Designing a nanobody against cold shock-like protein CspA

The target is cold shock-like protein CspA, from a family of small proteins that bind single-stranded nucleic acids.

Target sequence: MDTGTVKWFNETKGFGFISPDNGGDDLFAHFSEIRGTGFKTLTDNQKVSYEVKRGPKGLQASNITPL

The binder is a 126-residue nanobody that starts as: QVQLQESGGGLVAAGGSLRLSCAASGNSFGYYFMGWYRQAPGKERELVASIDIFDDTDYADSVKGRFTISRDNAKNTVYLAMASLKPEDTAVYYCAATNNYRDAALLRTPSGWSYWGQGTQVTVSS

Predicted structure:
Amino acid sequence: MDTGTVKWFNETKGFGFISPDNGGDDLFAHFSEIRGTGFKTLTDNQKVSYEVKRGPKGLQASNITPL
Amino acid sequence: QVQLQESGGGLVAAGGSLRLSCAASGNSFGYYFMGWYRQAPGKERELVASIDIFDDTDYADSVKGRFTISRDNAKNTVYLAMASLKPEDTAVYYCAATNNYRDAALLRTPSGWSYWGQGTQVTVSS
Repeated sequence: MDTGTVKWFNETKGFGFISPDNGGDDLFAHFSEIRGTGFKTLTDNQKVSYEVKRGPKGLQASNITPL
Repeated sequence: QVQLQESGGGLVAAGGSLRLSCAASGNSFGYYFMGWYRQAPGKERELVASIDIFDDTDYADSVKGRFTISRDNAKNTVYLAMASLKPEDTAVYYCAATNNYRDAALLRTPSGWSYWGQGTQVTVSS
């Protein structure tokens, strides 16, 4: 489990980026990876936990859970 | 973090062609907007071409039809193919990248881009 902070998230397009707490490259965050019920979105500066997976364009966040 | 390194600049005769390359580091290259800027002596840096994460491109009016931006995500590389070069194209060309594209209007200016290469000189002789 890794933790980070939402850099930005575009609710309309359903994606954004997470800045890892321990440094390293920002990770792409797609709404389909957000855990929970209801409308899946993130807000700027929100704290999250996540896992890293390889997507089609590089590494991205998965299992994104608001903290 | 993304590190960028340009290559392919040089001296070329007017009407000639040149291809610039920009090698990018990092694990998320395909999720970044990429762009080429240029700066002539005594002038401000200006956007020449940009390419988004869906490979949609945009060009400055002064280079449309002559320059082509492209990217190869497998090689972490962005290219600028320049044809029909003019003395007015003489400048230092900079590769730029950003993942701050929530507000794309900011990408019309250099301050909206997060990472820059060192630049490569292109000189077009008459």

The target site lies mostly on strands, where aromatic Trp8, Phe15, Phe17 and Phe28 are accompanied by charged Lys7 and, in loops, Asp25, Asp26, Asp44 and Lys57. Numbering runs sequentially along each chain and follows no antibody scheme.

All structures, and all verdicts on whether binding rises, falls or holds, are computed rather than measured. Each step makes replacements in the best binder so far, called the template.

Step 1. If we change asparagine 99 to serine, arginine 102 to lysine and arginine 108 to leucine, all in CDR3, does binding suffer?

Result: No, predicted binding improves, and this becomes the template. Ser99 keeps the hydrogen bonds to target Lys7, Trp8 and Asp26 and adds packing against Asp26. Lys102 preserves the salt bridge to target Asp44, while position 108 has no stable contact. Binder Tyr32 takes over from Tyr31 against target Phe17, perhaps because the smaller serine leaves room, although no replacement is tested alone.

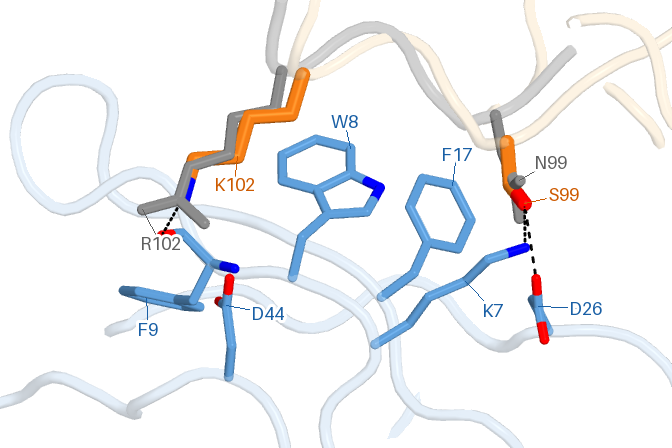
Asparagine 99 to serine and arginine 102 to lysine near target Trp8, Asp26 and Asp44, with old side chains gray, new ones orange and target residues blue. Here and below, any dashes link polar atoms that lie close in one sampled model; only those that persist from model to model count as bonds in the text.

Step 2. Is binding impaired by tyrosine 31 to glycine, lysine 102 to valine and tyrosine 115 to glutamate?

Result: Yes, predicted binding is severely impaired, and no reliable pose emerges. In the template, Tyr31 of CDR1 lies against target Phe28, Lys57, Gly58 and Gln60, using a ring that glycine lacks. Valine cannot form a salt bridge, and glutamate may repel target Asp25, the hydrogen-bond partner of Tyr115.

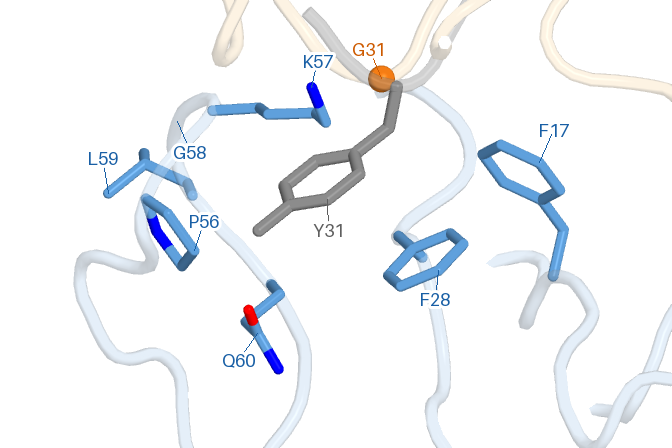
Tyrosine 31 to glycine, laid onto the template's pose near target Phe28 and Gln60.

Step 3. Are serine 99 to asparagine, asparagine 100 to aspartate and lysine 102 to arginine likely to hurt the interaction?

Result: Yes, they are predicted to hurt it. Asp100 turns a hydrogen bond with target Lys7 into a salt bridge, but binder Tyr32 and Val2 lose their packing on the target. This suggests that the two reversions undo the gains of step 1.

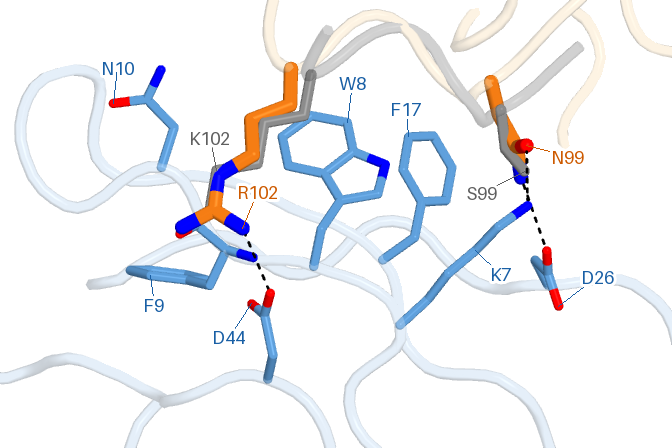
Serine 99 to asparagine and lysine 102 to arginine beside target Lys7, Trp8 and Asp44.

Step 4. Are serine 99 to asparagine, tyrosine 101 to arginine and lysine 102 to arginine deleterious?

Result: Yes, highly deleterious in the prediction. Tyr101 rests against target Trp8 and Phe17, whereas Arg101 only grazes Trp8, and position 102 loses its salt bridge. Asn99 and Arg102 keep their contacts in step 3, so the missing ring probably explains the extra damage.

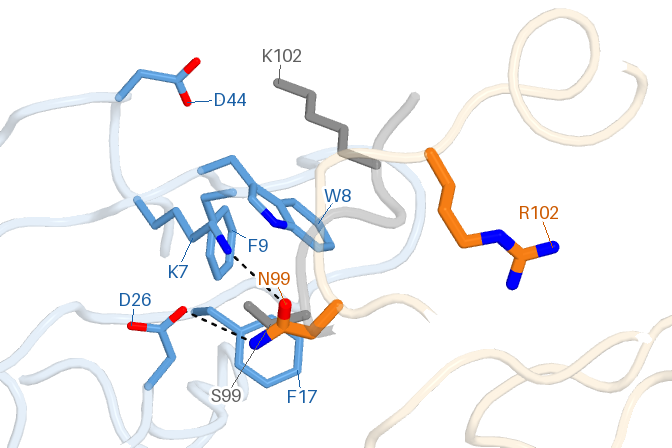
Serine 99 to asparagine and lysine 102 to arginine with target Trp8, Phe17 and Asp44.

Step 5. What consequence do tyrosine 31 to phenylalanine and tyrosine 101 to phenylalanine have?

Result: Predicted binding becomes much weaker, and the binder's placement is uncertain. Both rings survive, so at least one hydroxyl seems to matter. That of Tyr31 is a candidate, since this residue hydrogen-bonds to target Gln60 and the Lys57 backbone.

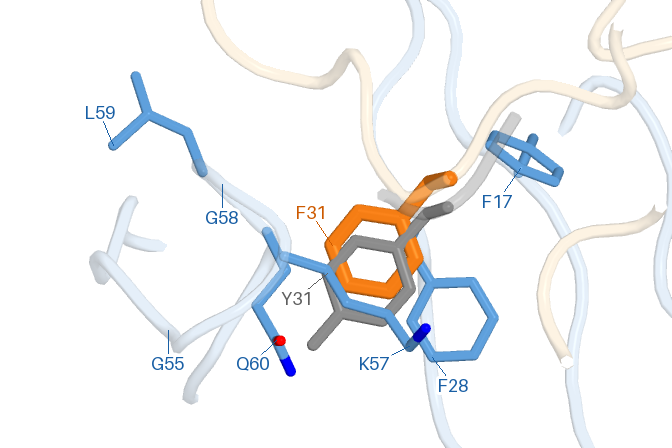
Tyrosine 31 to phenylalanine near target Phe28, Lys57 and Gln60.

Step 6. Should we worry about serine 28 to threonine, tyrosine 32 to arginine and serine 99 to asparagine?

Result: Yes, binding is predicted to worsen sharply, with no dependable pose. Tyr32 of CDR1 packs against target Phe17 and hydrogen-bonds to the Asp26 backbone. A flexible, charged arginine may fill that role poorly, though the other replacements could contribute.

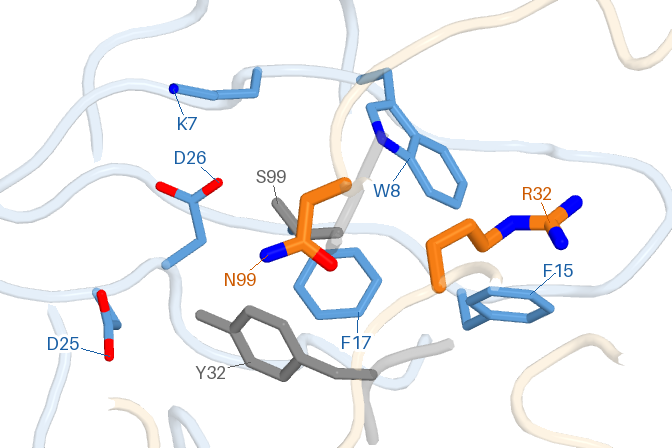
Serine 99 to asparagine and tyrosine 32 to arginine near target Phe17 and Asp26.

Step 7. If we change tyrosine 32 to phenylalanine, asparagine 100 to isoleucine and lysine 102 to isoleucine, does binding suffer?

Result: Yes, modelled binding suffers greatly, and the complex is unresolved. These nonpolar side chains cannot reproduce the polar links to the target's Asp26 backbone, Lys7 and Asp44, respectively, which may explain the loss.

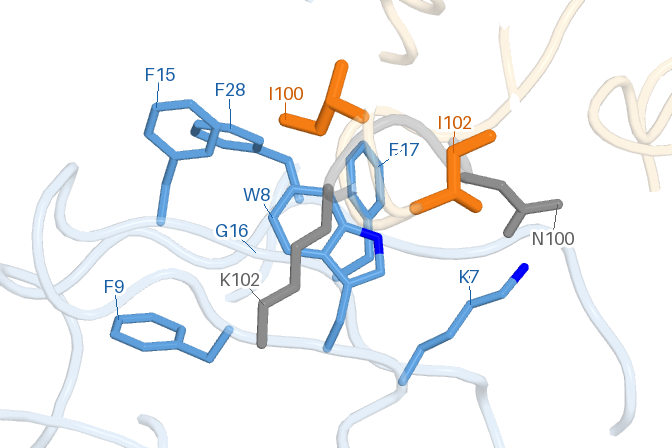
Asparagine 100 to isoleucine and lysine 102 to isoleucine, laid onto the template's pose near target Lys7 and Trp8.

Step 8. Is binding impaired by serine 28 to threonine, isoleucine 53 to leucine and asparagine 100 to aspartate?

Result: Not at all; predicted binding is enhanced, and all three enter the template. Leu53 in CDR2 keeps the contact with target Phe15 and also reaches Phe28, plausibly because leucine branches farther from the backbone. Thr28 and Asp100 only brush the target. Binder Asn27 regains a backbone hydrogen bond with target Leu59, and Tyr31 returns to target Phe17, so the credit may be shared.

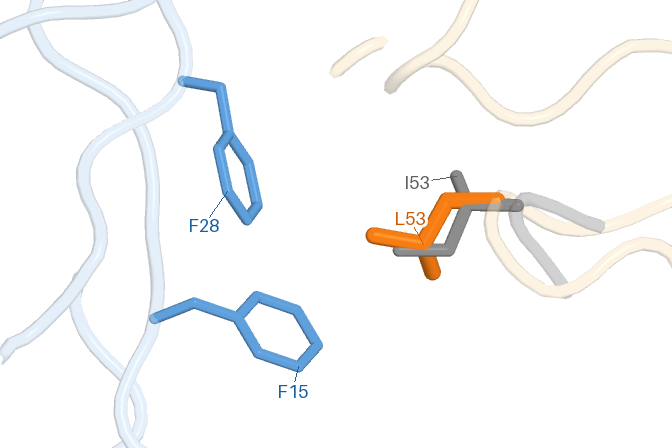
Isoleucine 53 to leucine beside target Phe15 and Phe28.

Step 9. Are phenylalanine 33 to valine in CDR1 and leucine 106 to arginine in CDR3 likely to hurt the interaction?

Result: No, they are predicted to help, and both join the template. Neither position holds a lasting contact with the target before or after, so contacts do not explain the gain.

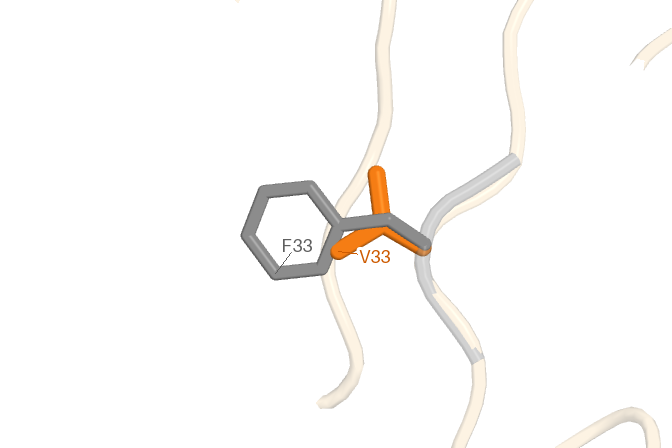
Phenylalanine 33 to valine, with no target residue close enough to draw.

Step 10. Are tyrosine 31 to proline and leucine 53 to valine deleterious?

Result: Yes, they are computed to be very deleterious, leaving no trustworthy pose. Both original side chains touch target Phe28. Proline removes an aromatic ring and constrains the loop, while valine may be too short to reach.

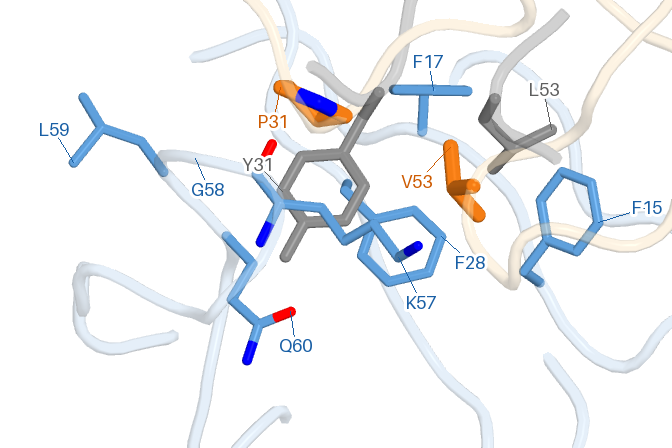
Tyrosine 31 to proline and leucine 53 to valine near target Phe15 and Phe28.

Step 11. What follows from glycine 30 to valine, leucine 53 to tyrosine and tyrosine 101 to glutamate?

Result: Predicted binding becomes far weaker, and the binder cannot be placed reliably. Glutamate offers a negative charge where a ring meets target Trp8 and Phe17, probably a poor exchange. Added bulk at binder positions 30 and 53 may also crowd the interface.

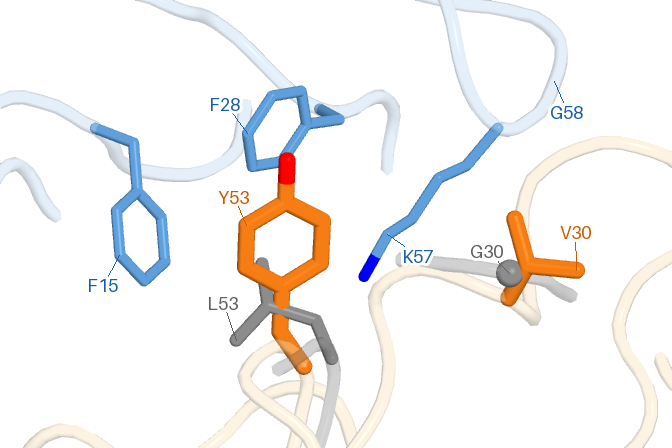
Leucine 53 to tyrosine and glycine 30 to valine near target Phe28 and Lys57.

Step 12. Should we worry about glycine 30 to lysine and tyrosine 32 to phenylalanine?

Result: Yes, binding is predicted to worsen greatly. Gly30 hardly meets target Lys57, but Lys30 packs against it, bringing like charges together. Phe32 still touches target Phe17 but loses the hydrogen bond to the Asp26 backbone. Either change could be responsible.

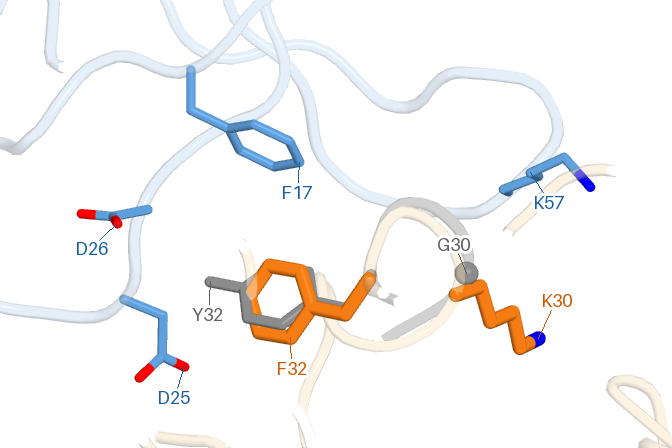
Tyrosine 32 to phenylalanine and glycine 30 to lysine near target Phe17, Asp26 and Lys57.

Step 13. If we change threonine 28 to asparagine, tyrosine 31 to leucine and tyrosine 32 to tryptophan, does binding suffer?

Result: Yes, predicted binding suffers badly, without a clear pose. Both tyrosines combine packing with hydrogen bonding. Leucine lacks their ring and hydroxyl, and tryptophan is larger with a differently placed donor, so probably neither fits as well.

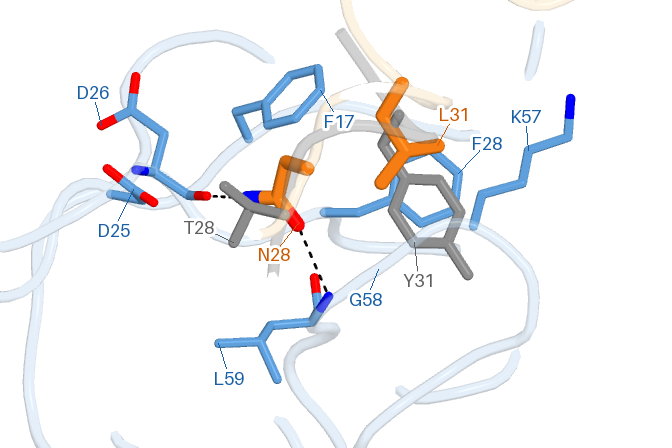
Tyrosine 31 to leucine and threonine 28 to asparagine near target Asp25, Phe28 and Leu59.

Step 14. Is binding impaired by glycine 30 to aspartate, tyrosine 32 to phenylalanine and tyrosine 101 to isoleucine?

Result: Yes, modelled binding is heavily impaired, and the new contacts are uncertain. Isoleucine is hydrophobic but offers target Trp8 no flat ring. Losing the binder's Tyr32 hydroxyl or Gly30 flexibility could also count.

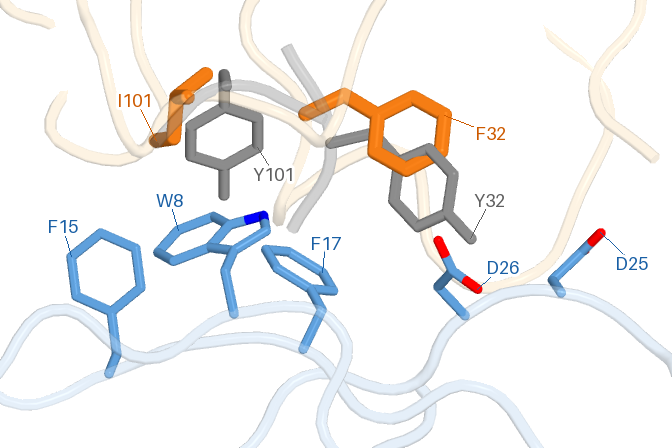
Tyrosine 101 to isoleucine and tyrosine 32 to phenylalanine near target Trp8 and Phe17.

Step 15. Are leucine 53 to valine, tyrosine 101 to aspartate and lysine 102 to arginine likely to hurt the interaction?

Result: Yes, they are predicted to hurt it severely, and no convincing pose appears. Arg102 can reach target Asp44 in earlier designs, so poorer coverage of the target's aromatic residues by Val53 and Asp101 seems the likelier cause.

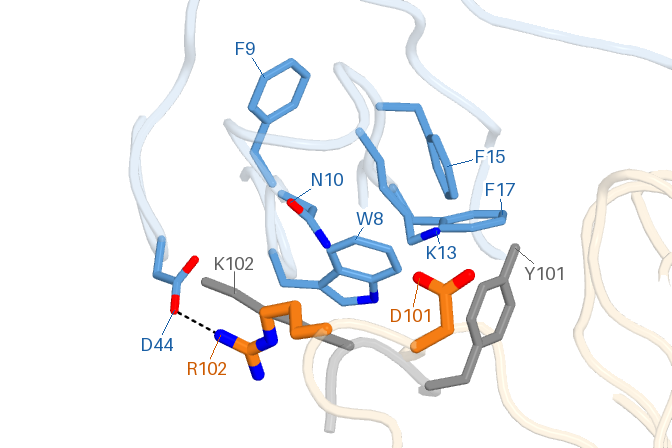
Lysine 102 to arginine and tyrosine 101 to aspartate near target Trp8, Phe17 and Asp44.

Step 16. Are tyrosine 32 to leucine, serine 99 to aspartate and aspartate 100 to glutamate deleterious?

Result: Yes, strongly so in the prediction, which settles on no firm arrangement. Asp99 may repel target Asp26, to which serine hydrogen-bonds. Leucine also gives up the Tyr32 ring and hydroxyl, and glutamate lengthens a side chain already touching target Lys7.

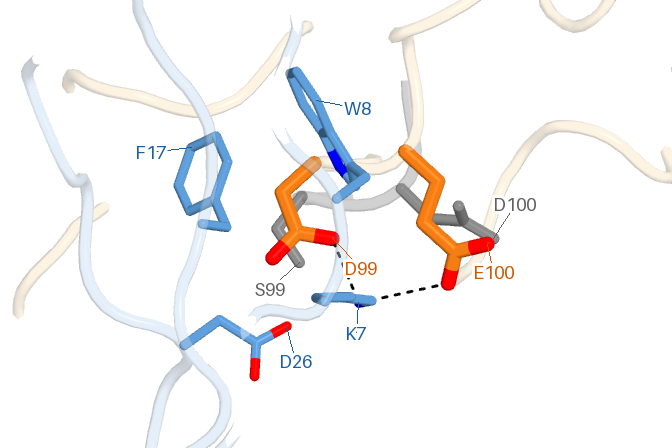
Serine 99 to aspartate and aspartate 100 to glutamate near target Lys7 and Asp26.

Step 17. What consequence do asparagine 27 to tyrosine, threonine 28 to serine and serine 99 to arginine have?

Result: Computed binding becomes much weaker. Arg99 bonds to the target's Asp26 backbone but loses the links to Lys7 and Trp8, and binder Tyr32 loses its contacts, perhaps through crowding. Tyr27 leaves target Leu59 for Asp25. A new hydrogen bond from Ser28 to the target's Lys57 backbone apparently cannot compensate.

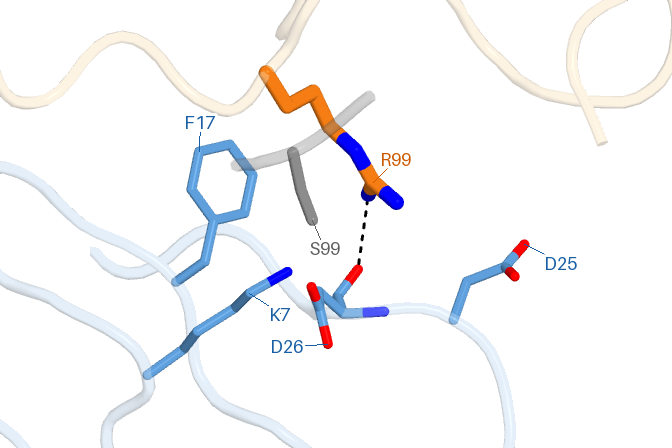
Serine 99 to arginine near target Lys7, Phe17 and Asp26.

Step 18. Should we worry about leucine 53 to isoleucine and lysine 102 to aspartate?

Result: Yes, binding is predicted to worsen steeply. Ile53 loses target Phe28. Asp102 stays against target Trp8 and bonds to Asn10, but forfeits the Phe9 backbone bond and the Asp44 salt bridge. Reduced packing and reversed charge may both contribute.

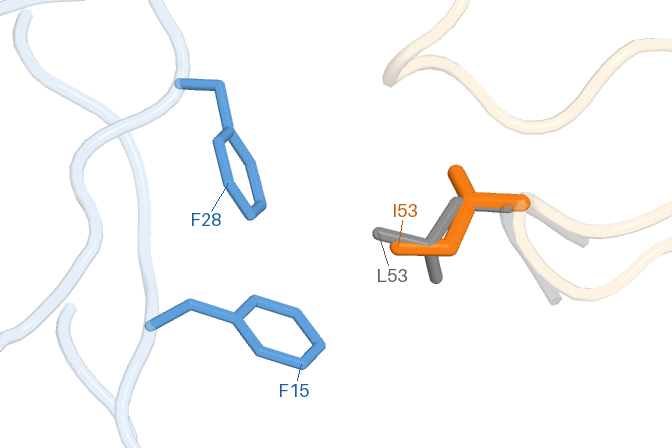
Leucine 53 to isoleucine beside target Phe15 and Phe28.

The best design is the template from step 9, which also carries the replacements of steps 1 and 8. It is predicted to bind far better than the starting nanobody, with a confidently modelled interface.

Final sequence: QVQLQESGGGLVAAGGSLRLSCAASGNTFGYYVMGWYRQAPGKERELVASIDLFDDTDYADSVKGRFTISRDNAKNTVYLAMASLKPEDTAVYYCAATSDYKDAARLLTPSGWSYWGQGTQVTVSS

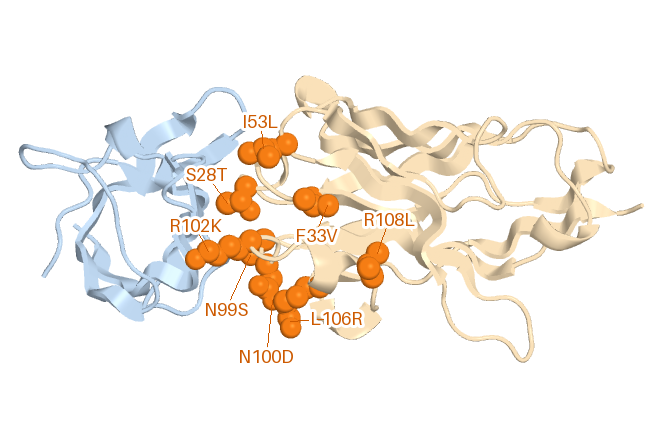
The final complex, with the target pale blue, the binder pale orange and side chains that differ from the start as orange spheres.

The predictions favor a binder that covers the target's aromatic residues while hydrogen-bonding around them, although the grouped replacements make each position's role an inference. In CDR1, they favor tyrosines at 31 and 32, which both meet target Phe17 and add polar links, with Asn27 against target Leu59. In CDR2, they favor leucine at 53, spanning target Phe15 and Phe28, assisted on Phe15 by binder Phe54.

In CDR3, they favor a small, polar serine at 99 beside target Lys7 and Asp26, tyrosine at 101 against target Trp8 and Phe17, and a long, positive side chain at 102 reaching target Asp44. Binder Tyr115 adds a hydrogen bond to target Asp25.

They disfavor designs that strip rings or hydroxyls from these tyrosines, enlarge binder Gly30 or Ser99, shorten Leu53, or place like charges beside the target's aspartates and Lys57.